Designing an antibody Fv against archaeal ribosomal protein uL23

The target is uL23, a protein of the large ribosomal subunit, here from Archaea. The site spans helices, strands and loops, mixing lysines and arginines with small or nonpolar residues.

Target sequence: MEKKARPASVWGAKKSAGRAAGRAETSSSFDPYAVLKAPLSTEKSIRQIEFENKLVFAVDRSATKRDVKRAVEQLFKVKVAAVNIQNAFQGTKRAYVRLASGSLASDVSADLGLI

Starting Fv: VH: QVQLVQSGAEVKKPGSSVKVSCKASGYTFTDNLIHWVRQAPGQGLEWIGYIDIEFGTAEYNQKFKDKATITADESTNTAYMELSSLRSEDTAVYYCAREYGGFSYWGQGTLVTVSS VL: DIQMTQSPSTLSASVGDRVTITCSASSSVKVLHWYQQKPGKAPKLLIYTASNLQSGVPARFSGSGSGTEFTLTISSLQPDDFATYYCHQESIDTSTFGQGTKVEVK

In silico complex, binder last:
């Protein structure tokens, strides 16, 4: 039986597909992948998905709460209720994104392969 | 302790407008949506819309799109709902509610009575 | 729009009874909540997202279901549980309550 190769990452595949689909917009076009750098799949972030309806992303250093909300809503077709940004040491930035109760963080996380 | 305190009862004539307030405390006001729900006497619950406090954008039940205007003031932690062109069928108790895993916290309700 | 239909509309029960209320959706629903309301009071959230018990709600309340069919169960009815119960669906663009189920003294 041939062993199937693991996919490199669902996030990487989605990012490549999104950019390749010709989101050829004007210079004013919004690129959500310029904002969202990677989803986080730590034990804590997985608990937040289940218990707090939250997603956690590493985000661009210049990202604002509005940028993150817009990127998440555009990419996942969900409604964001709140965004909290944590600036970590060494210039890393995380965004904690709570979805409105009509949207499930667990569905988004399953689509991303995090759970 | 999360609290939503609404403005007092109103009696209005047909064709006028009313603005109901909902003052929030006990949490960061921009962290959650505020919804508005009405209940006519002896009737069930009917969703009106919500406001995204952080960005000041509102979404409405199509039925209320030309009736209700939902706003918020971050400096006073207060959400507002204005109803225009009031008719007798708009007589109801109006609730604000904070969304957090469902509508987990509700205001006490504001009775709006529309009569000639 | 998604229509939510509760059954029964009115239910007569005695203290200690197991009470089951159903909520049917006109199309599939992922997010459904249950509320209790007493006369003159605001609704109180009991169950969120079909089966999660809200903090401070007694363990005799439970919710189940998915898709188009959902149930609220009170395992042993208490005097404090005589009230009207509402199901509530949320989606990205709509929010709909069922018409309510009144649980009253037999």
């Amino acid at each position: 039986m041939e062993k199937k190769a693991r996919p490199a990452s669902v996030w990487g595949a989605k990012k490549s597909a999104g950019r390749a689909a010709g989101r050829a917009e004007t210079s004013s076009s919004f690129d959500p992948y310029a904002v969202l750098k990677a989803p986080l799949s730590t034990e804590k972030s997985i608990r937040q998905i289940e218990f707090e309806n939250k997603l956690v992303f590493a985000v661009d250093r210049s990202a604002t709460k509005r940028d993150v909300k817009r990127a998440v809503e555009q990419l996942f077709k969900v409604k964001v209720a709140a965004v909290n940004i944590q600036n970590a040491f060494q210039g890393t930035k995380r965004a904690y994104v709570r979805l409105a109760s009509g949207s499930l963080a667990s569905d988004v996380s399953a689509d991303l392969g995090l759970i | 302790q999360v609290q939503l305190v609404q403005s007092g009862a109103e009696v209005k004539k047909p064709g006028s407008s009313v603005k109901v307030s909902c003052k929030a405390s006990g949490y960061t006001f921009t962290d959650n949506l505020i919804h508005w729900v009405r209940q006519a006497p002896g009737q069930g619950l009917e969703w009106i819309g919500y406001i995204d406090i952080e960005f000041g954008t509102a979404e409405y039940n199509q039925k209320f799109k030309d009736k209700a205007t939902i706003t918020a003031d971050e400096s006073t932690n207060t959400a507002y709902m204005e109803l225009s062109s009031l008719r007798s069928e708009d007589t109801a108790v109006y609730y604000c509610a904070r969304e957090y895993g469902g509508f987990s916290y509700w205001g006490q309700g504001t009775l709006v009575t529309v009569s000639s | 729009d998604i229509q939510m239909t509760q059954s029964p509309s009115t239910l007569s029960a005695s203290v200690g009874d197991r009470v089951t209320i159903t909520c049917s959706a006109s199309s599939s629903v992922k997010v459904l909540h249950w509320y209790q309301q007493k006369p003159g009071k605001a609704p109180k959230l009991l169950i969120y997202t079909a089966s999660n018990l809200q903090s401070g709600v007694p363990a005799r309340f439970s919710g189940s279901g998915s898709g188009t069919e959902f149930t609220l169960t009170i395992s042993s009815l208490q005097p404090d549980d005589f009230a009207t119960y509402y199901c509530h669906q949320e989606s990205i663009d709509t929010s709909t309550f069922g018409q309510g189920t009144k649980v009253e003294v037999k």

Binder residues carry H: or L: for the heavy or light chain, numbered sequentially along each, and residues without a prefix belong to the target. All structures and outcomes here are computed predictions of the interface, untested by experiment.

The starting design is our first incumbent, the best so far, on which each new design is built. In its heavy chain, H:L33 rests on A81, H:Y50 on K79, H:F55 on K65, R66 and K69, and H:Y100 on R98, while H:D52 pairs with K69. H:E99 and L:E90 hydrogen-bond to S101. L:K30 pairs with D107, L:V31 lies against G102 and L104, and L:I92 meets V78.

What happens when H:E99->R reverses a charge in CDR-H3? The mutation is predicted to destabilize the complex severely. The glutamate lies against A100 and S101 and hydrogen-bonds to both the backbone and side chain of S101; with arginine, no reliable binding mode emerges. A longer side chain that donates hydrogen bonds probably cannot replace one that accepts them.

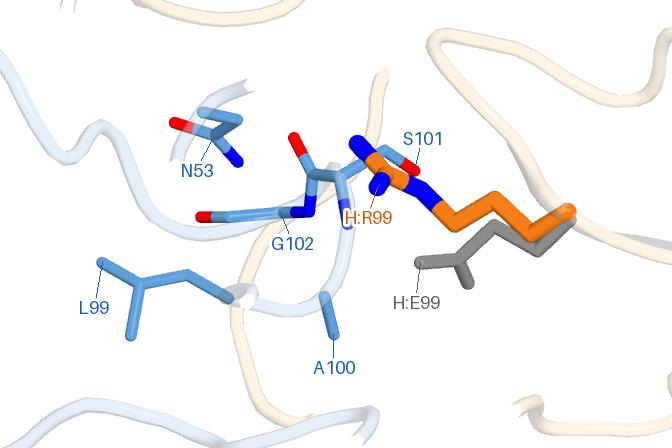
H:E99->R is laid onto the earlier pose near A100 and S101, with the old side chain gray, the new one orange and target residues blue. The close-ups each come from a single predicted structure, whose polar contacts are dashed; the text counts only contacts that most of the models share.

How does H:G102->D fare in the same loop? It too is predicted to destabilize the complex greatly. The glycine only grazes S101, and the aspartate design cannot be placed with confidence. The loop may need glycine's flexibility or small size.

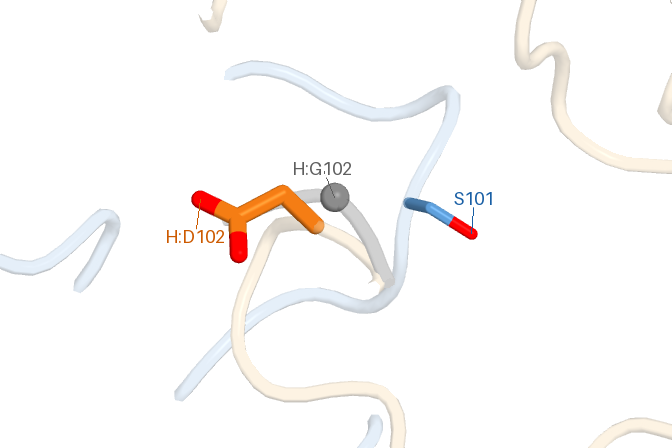
H:G102->D is shown beside the target's S101.

And H:T57->E, in CDR-H2? This is predicted to stabilize the complex, and the design becomes the incumbent. Threonine makes no lasting contact, whereas glutamate forms a salt bridge with R66, and nearby H:E54 gains one with K65. A long acidic side chain seems well suited to reach this basic helix.

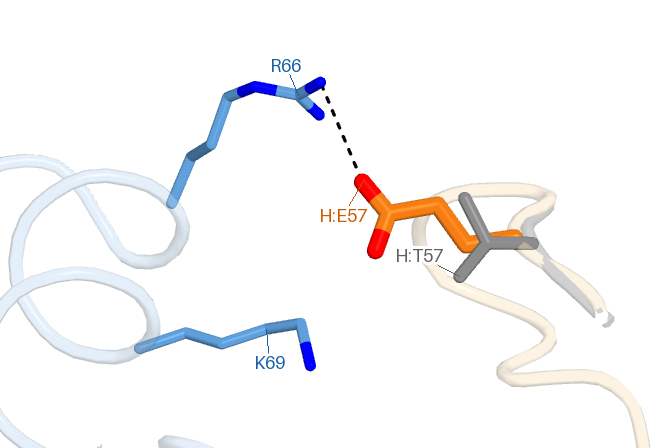
H:T57->E is shown with R66 and K69.

What follows from H:N32->I/H:F55->Y/L:I92->L? The prediction is a much less stable complex. In the incumbent, H:N32 brushes R98, H:F55 lies across the basic helix, and L:I92 sits against V78 and K79. An added hydroxyl or a shifted branch could spoil a close fit, but without a dependable structure we cannot blame any one mutation.

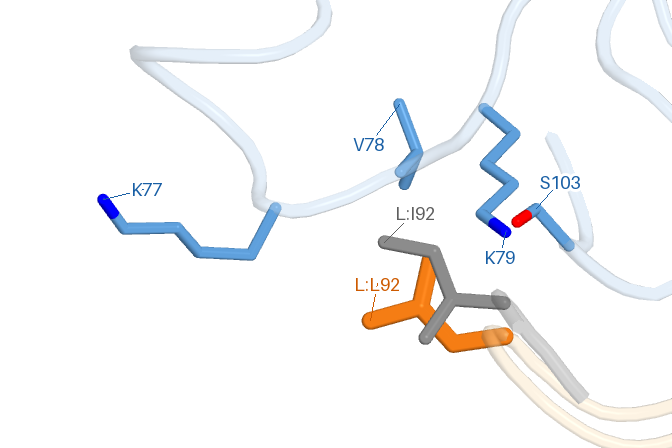
L:I92->L is shown near K77, V78 and K79.

Where does H:Y100->N/L:H33->G/L:S91->Y take us? It is predicted to destabilize the complex sharply, leaving the pose uncertain. The design removes the ring that rests on R98, strips a side chain that skims S101, and adds bulk beside G102. Any of these could contribute.

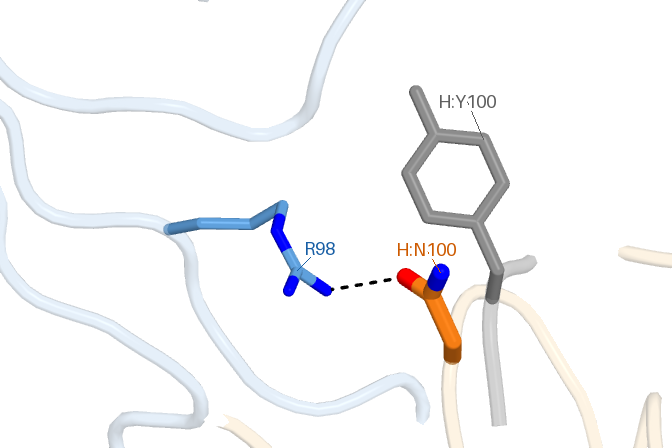
H:Y100->N is shown beside R98.

What about H:E57->D/H:E59->V/L:V31->I? A large destabilization is predicted, with no trustworthy pose. The acid that reaches R66 is shortened, another at the edge of K79 is removed, and the valine against S101, G102 and L104 is enlarged. Poorer charge pairing and crowding are both plausible, and this design cannot separate them.

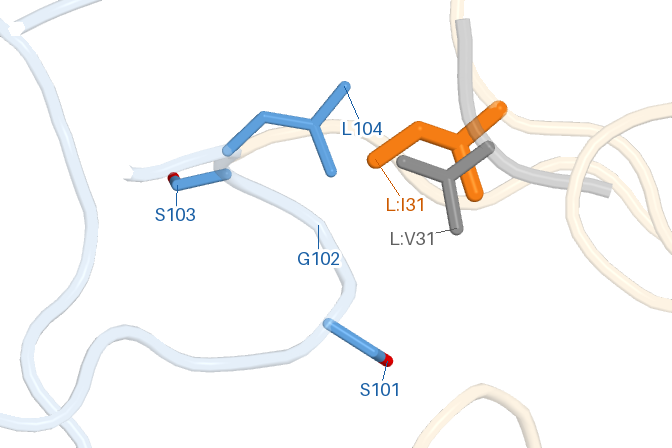
L:V31->I is shown along the target loop from S101 to L104.

How does the interface respond to H:Y100->N/L:K30->F/L:V31->Y? The complex is predicted to be far less stable, and no clear arrangement is found. Phenylalanine cannot reproduce the salt bridge from L:K30 to D107, the ring on R98 is again removed, and a compact valine becomes bulky. The share of each is unknown.

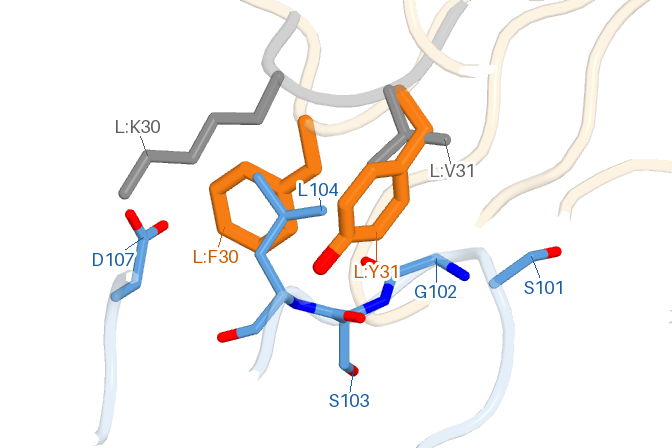
L:V31->Y and L:K30->F are laid onto the earlier pose near G102, L104 and D107.

What does L:S91->D do in CDR-L3? Predicted stability is essentially unchanged, so the incumbent stays. Serine and aspartate alike only brush G102, and although L:E90 now settles against that glycine, the extra contact brings no clear benefit.

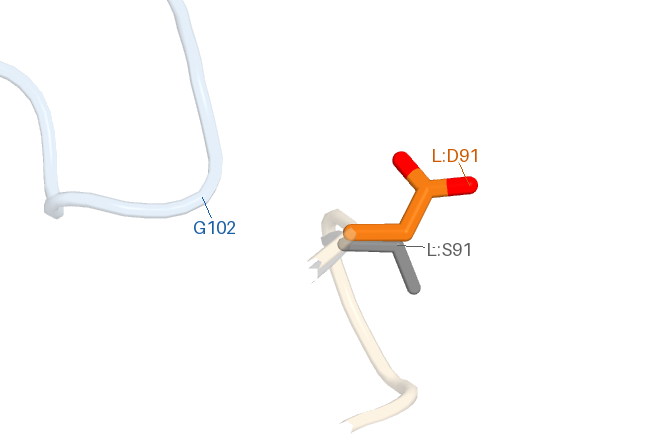
L:S91->D is shown beside the target's G102.

And H:N32->R, in CDR-H1? It is predicted to destabilize the complex heavily. The asparagine makes only glancing contact with R98, and the arginine design has no convincing pose. A large positive side chain so near a target arginine may bring repulsion or crowding.

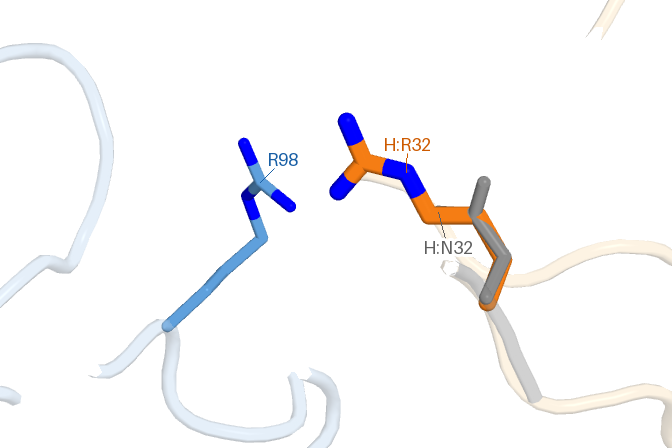
H:N32->R is shown beside R98.

What comes of H:E57->T/L:D93->N/L:S95->A? Predicted stability falls steeply, and the Fv cannot be reliably placed. Returning to threonine gives up the charge that pairs with R66, yet the starting design forms a modelled interface with that same threonine. The light-chain mutations may therefore matter, though neither original residue steadily touches the target and the contacts do not explain how.

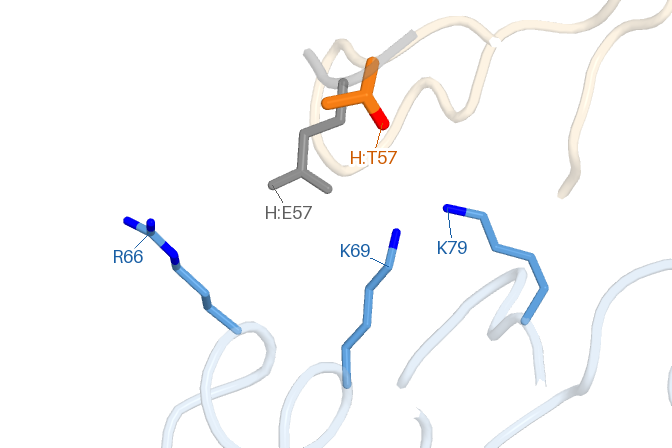
H:E57->T is shown with R66, K69 and K79.

How does a ring fare in CDR-H1, with H:L33->F? It is predicted neither to stabilize nor to destabilize the complex appreciably, and leucine is kept. Phenylalanine retains the contact with A81 and extends to K79 and A100. There appears to be room here, but filling it earns little.

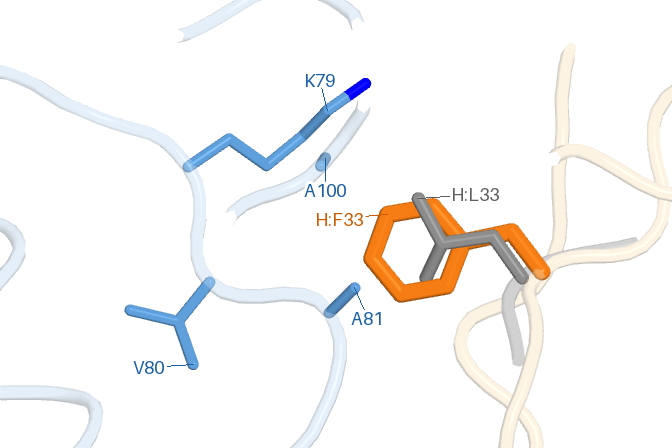
H:L33->F is shown among K79, A81 and A100.

And a ring in CDR-H3, with H:E99->F? This is predicted to destabilize the complex drastically, and no credible pose remains. Phenylalanine's side chain cannot accept the hydrogen bonds from S101. Together with the arginine result, this suggests that the position needs an acceptor of modest size.

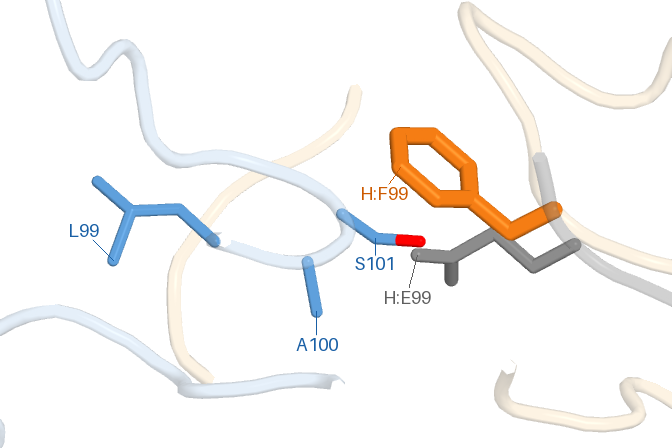
H:E99->F is shown with L99, A100 and S101 of the target.

What is the effect of H:E54->Q/H:F55->L/L:V31->Y? The combination is predicted to destabilize the complex. H:Q54 exchanges the salt bridge with K65 for packing against K65, A82 and V83 and a hydrogen bond to the V83 backbone. H:L55 keeps R66 and K69 but loses K65. L:Y31 shifts onto G102 and S103 and hydrogen-bonds to the L104 backbone. Elsewhere, K79 gains a contact with H:L33 and a salt bridge with L:E90, while L:K30 loses its bridge to D107. The new contacts apparently fail to repay those lost.

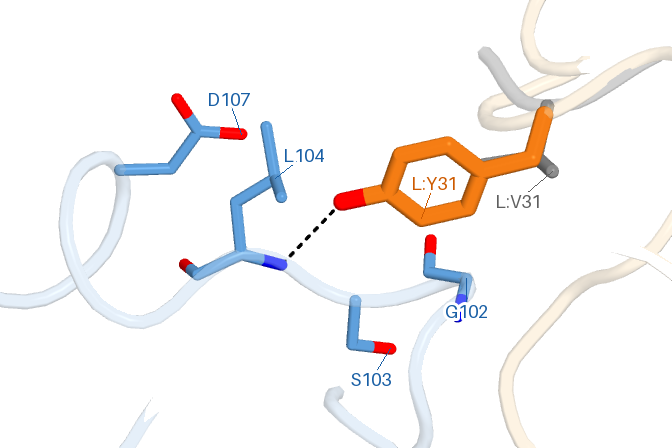
L:V31->Y is shown near G102, S103, L104 and D107, with the old binder laid onto the new pose.

What if H:E99->D shortens the CDR-H3 acid? The mutation is predicted to stabilize the complex and joins H:T57->E in the incumbent. Aspartate keeps the hydrogen bonds to S101 but leaves A100, which H:L33 now touches. H:D52 gains a salt bridge with K79, while the bridge from H:E54 to K65 and a backbone hydrogen bond from H:D31 to R98 disappear. The shorter acid may preserve the grip on S101 while letting the Fv seat better.

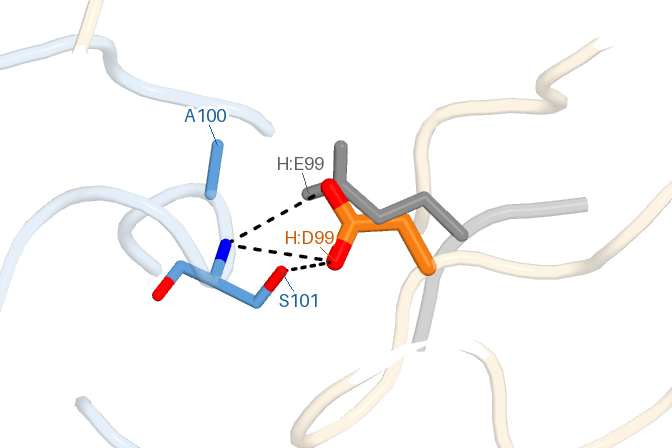
H:E99->D is shown with A100 and S101.

What happens next door, with H:Y100->G? A less stable complex is predicted, so tyrosine stays. Its ring lies against R98, whereas glycine merely skims S101. The cost may come from lost packing, a looser loop, or both.

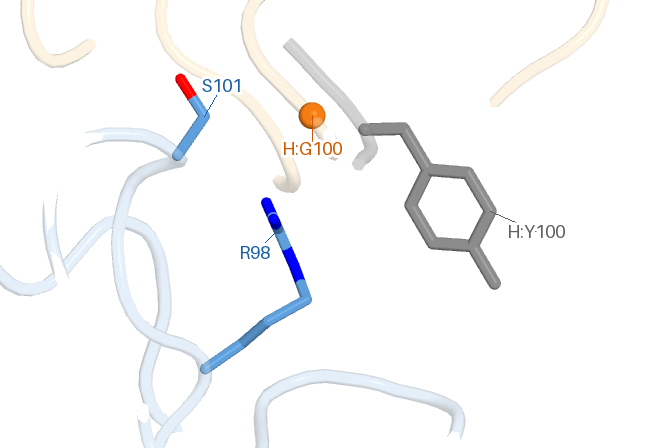
H:Y100->G is shown with R98 and S101.

How does H:L33->A compare with the incumbent? It is predicted to destabilize the complex profoundly, with no well-defined pose. Leucine spans A81 and A100, and alanine is probably too short to reach them. Since phenylalanine is tolerated in the earlier design, the position seems to need hydrophobic bulk more than one exact shape.

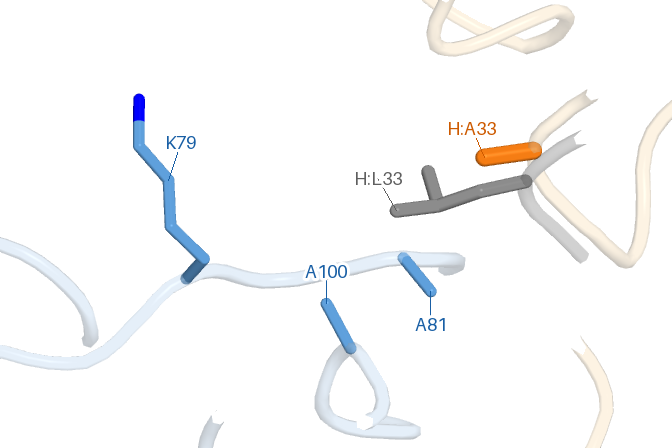
H:L33->A is shown among K79, A81 and A100.

What does H:D52->T/H:G101->A/L:S91->D bring? It is predicted to stabilize the complex and becomes the incumbent. H:T52 gives up aspartate's salt bridges with K69 and K79 and rests on A81. H:A101 and L:D91 only graze S101 and G102, respectively, as their predecessors do. H:E54 regains its bridge to K65, and H:D99 reaches A100. L:S91->D is neutral alone in the earlier background, which hints at the heavy-chain mutations, but neither is isolated.

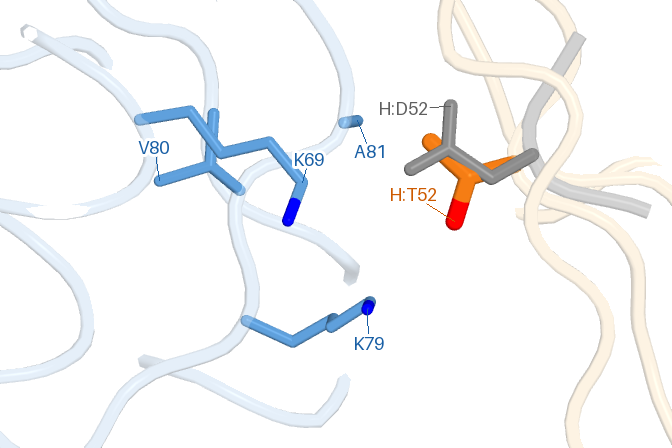
H:D52->T is shown with K69, K79, V80 and A81.

This design is the best overall, with a confidently modelled interface and a complex predicted to be far more stable than the starting one. It carries H:D52->T/H:T57->E/H:E99->D/H:G101->A/L:S91->D.

Final Fv: VH: QVQLVQSGAEVKKPGSSVKVSCKASGYTFTDNLIHWVRQAPGQGLEWIGYITIEFGEAEYNQKFKDKATITADESTNTAYMELSSLRSEDTAVYYCARDYAGFSYWGQGTLVTVSS VL: DIQMTQSPSTLSASVGDRVTITCSASSSVKVLHWYQQKPGKAPKLLIYTASNLQSGVPARFSGSGSGTEFTLTISSLQPDDFATYYCHQEDIDTSTFGQGTKVEVK

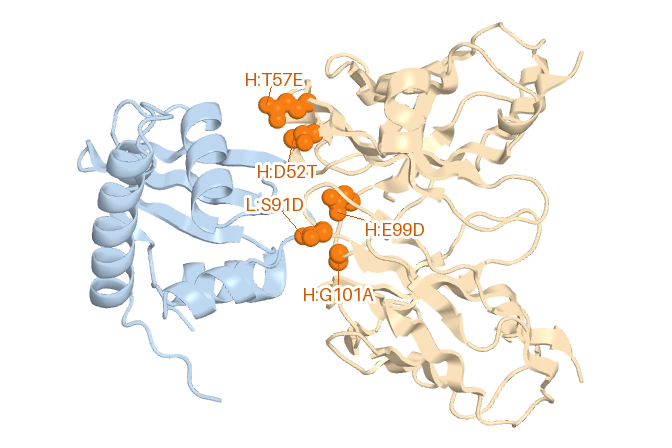
The whole final complex is shown with the target pale blue, the binder pale orange and the side chains that differ from the start as orange spheres.

What, then, does this target want? The predictions favor long acidic side chains facing its basic patch: in the final model, H:E57 pairs with R66, K69 and K79, and H:E54 with K65, while H:F55 lies across the helix. Not every nearby acid is needed, since threonine serves at H:52. At S101 they favor a carboxylate at H:99, aspartate over glutamate, accompanied by L:E90. They also favor a sizeable hydrophobic residue at H:33 over A81 and A100, and tyrosine over glycine at H:100, although its contact with R98 is not among those of the final interface. The best design keeps L:K30 opposite D107 and aliphatic residues at L:31 and L:92, but these positions are varied only in combinations.

The predictions argue against arginine or phenylalanine at H:99, alanine at H:33, arginine at H:32 and aspartate at H:102. The last two show that a position with little target contact can still be costly to change.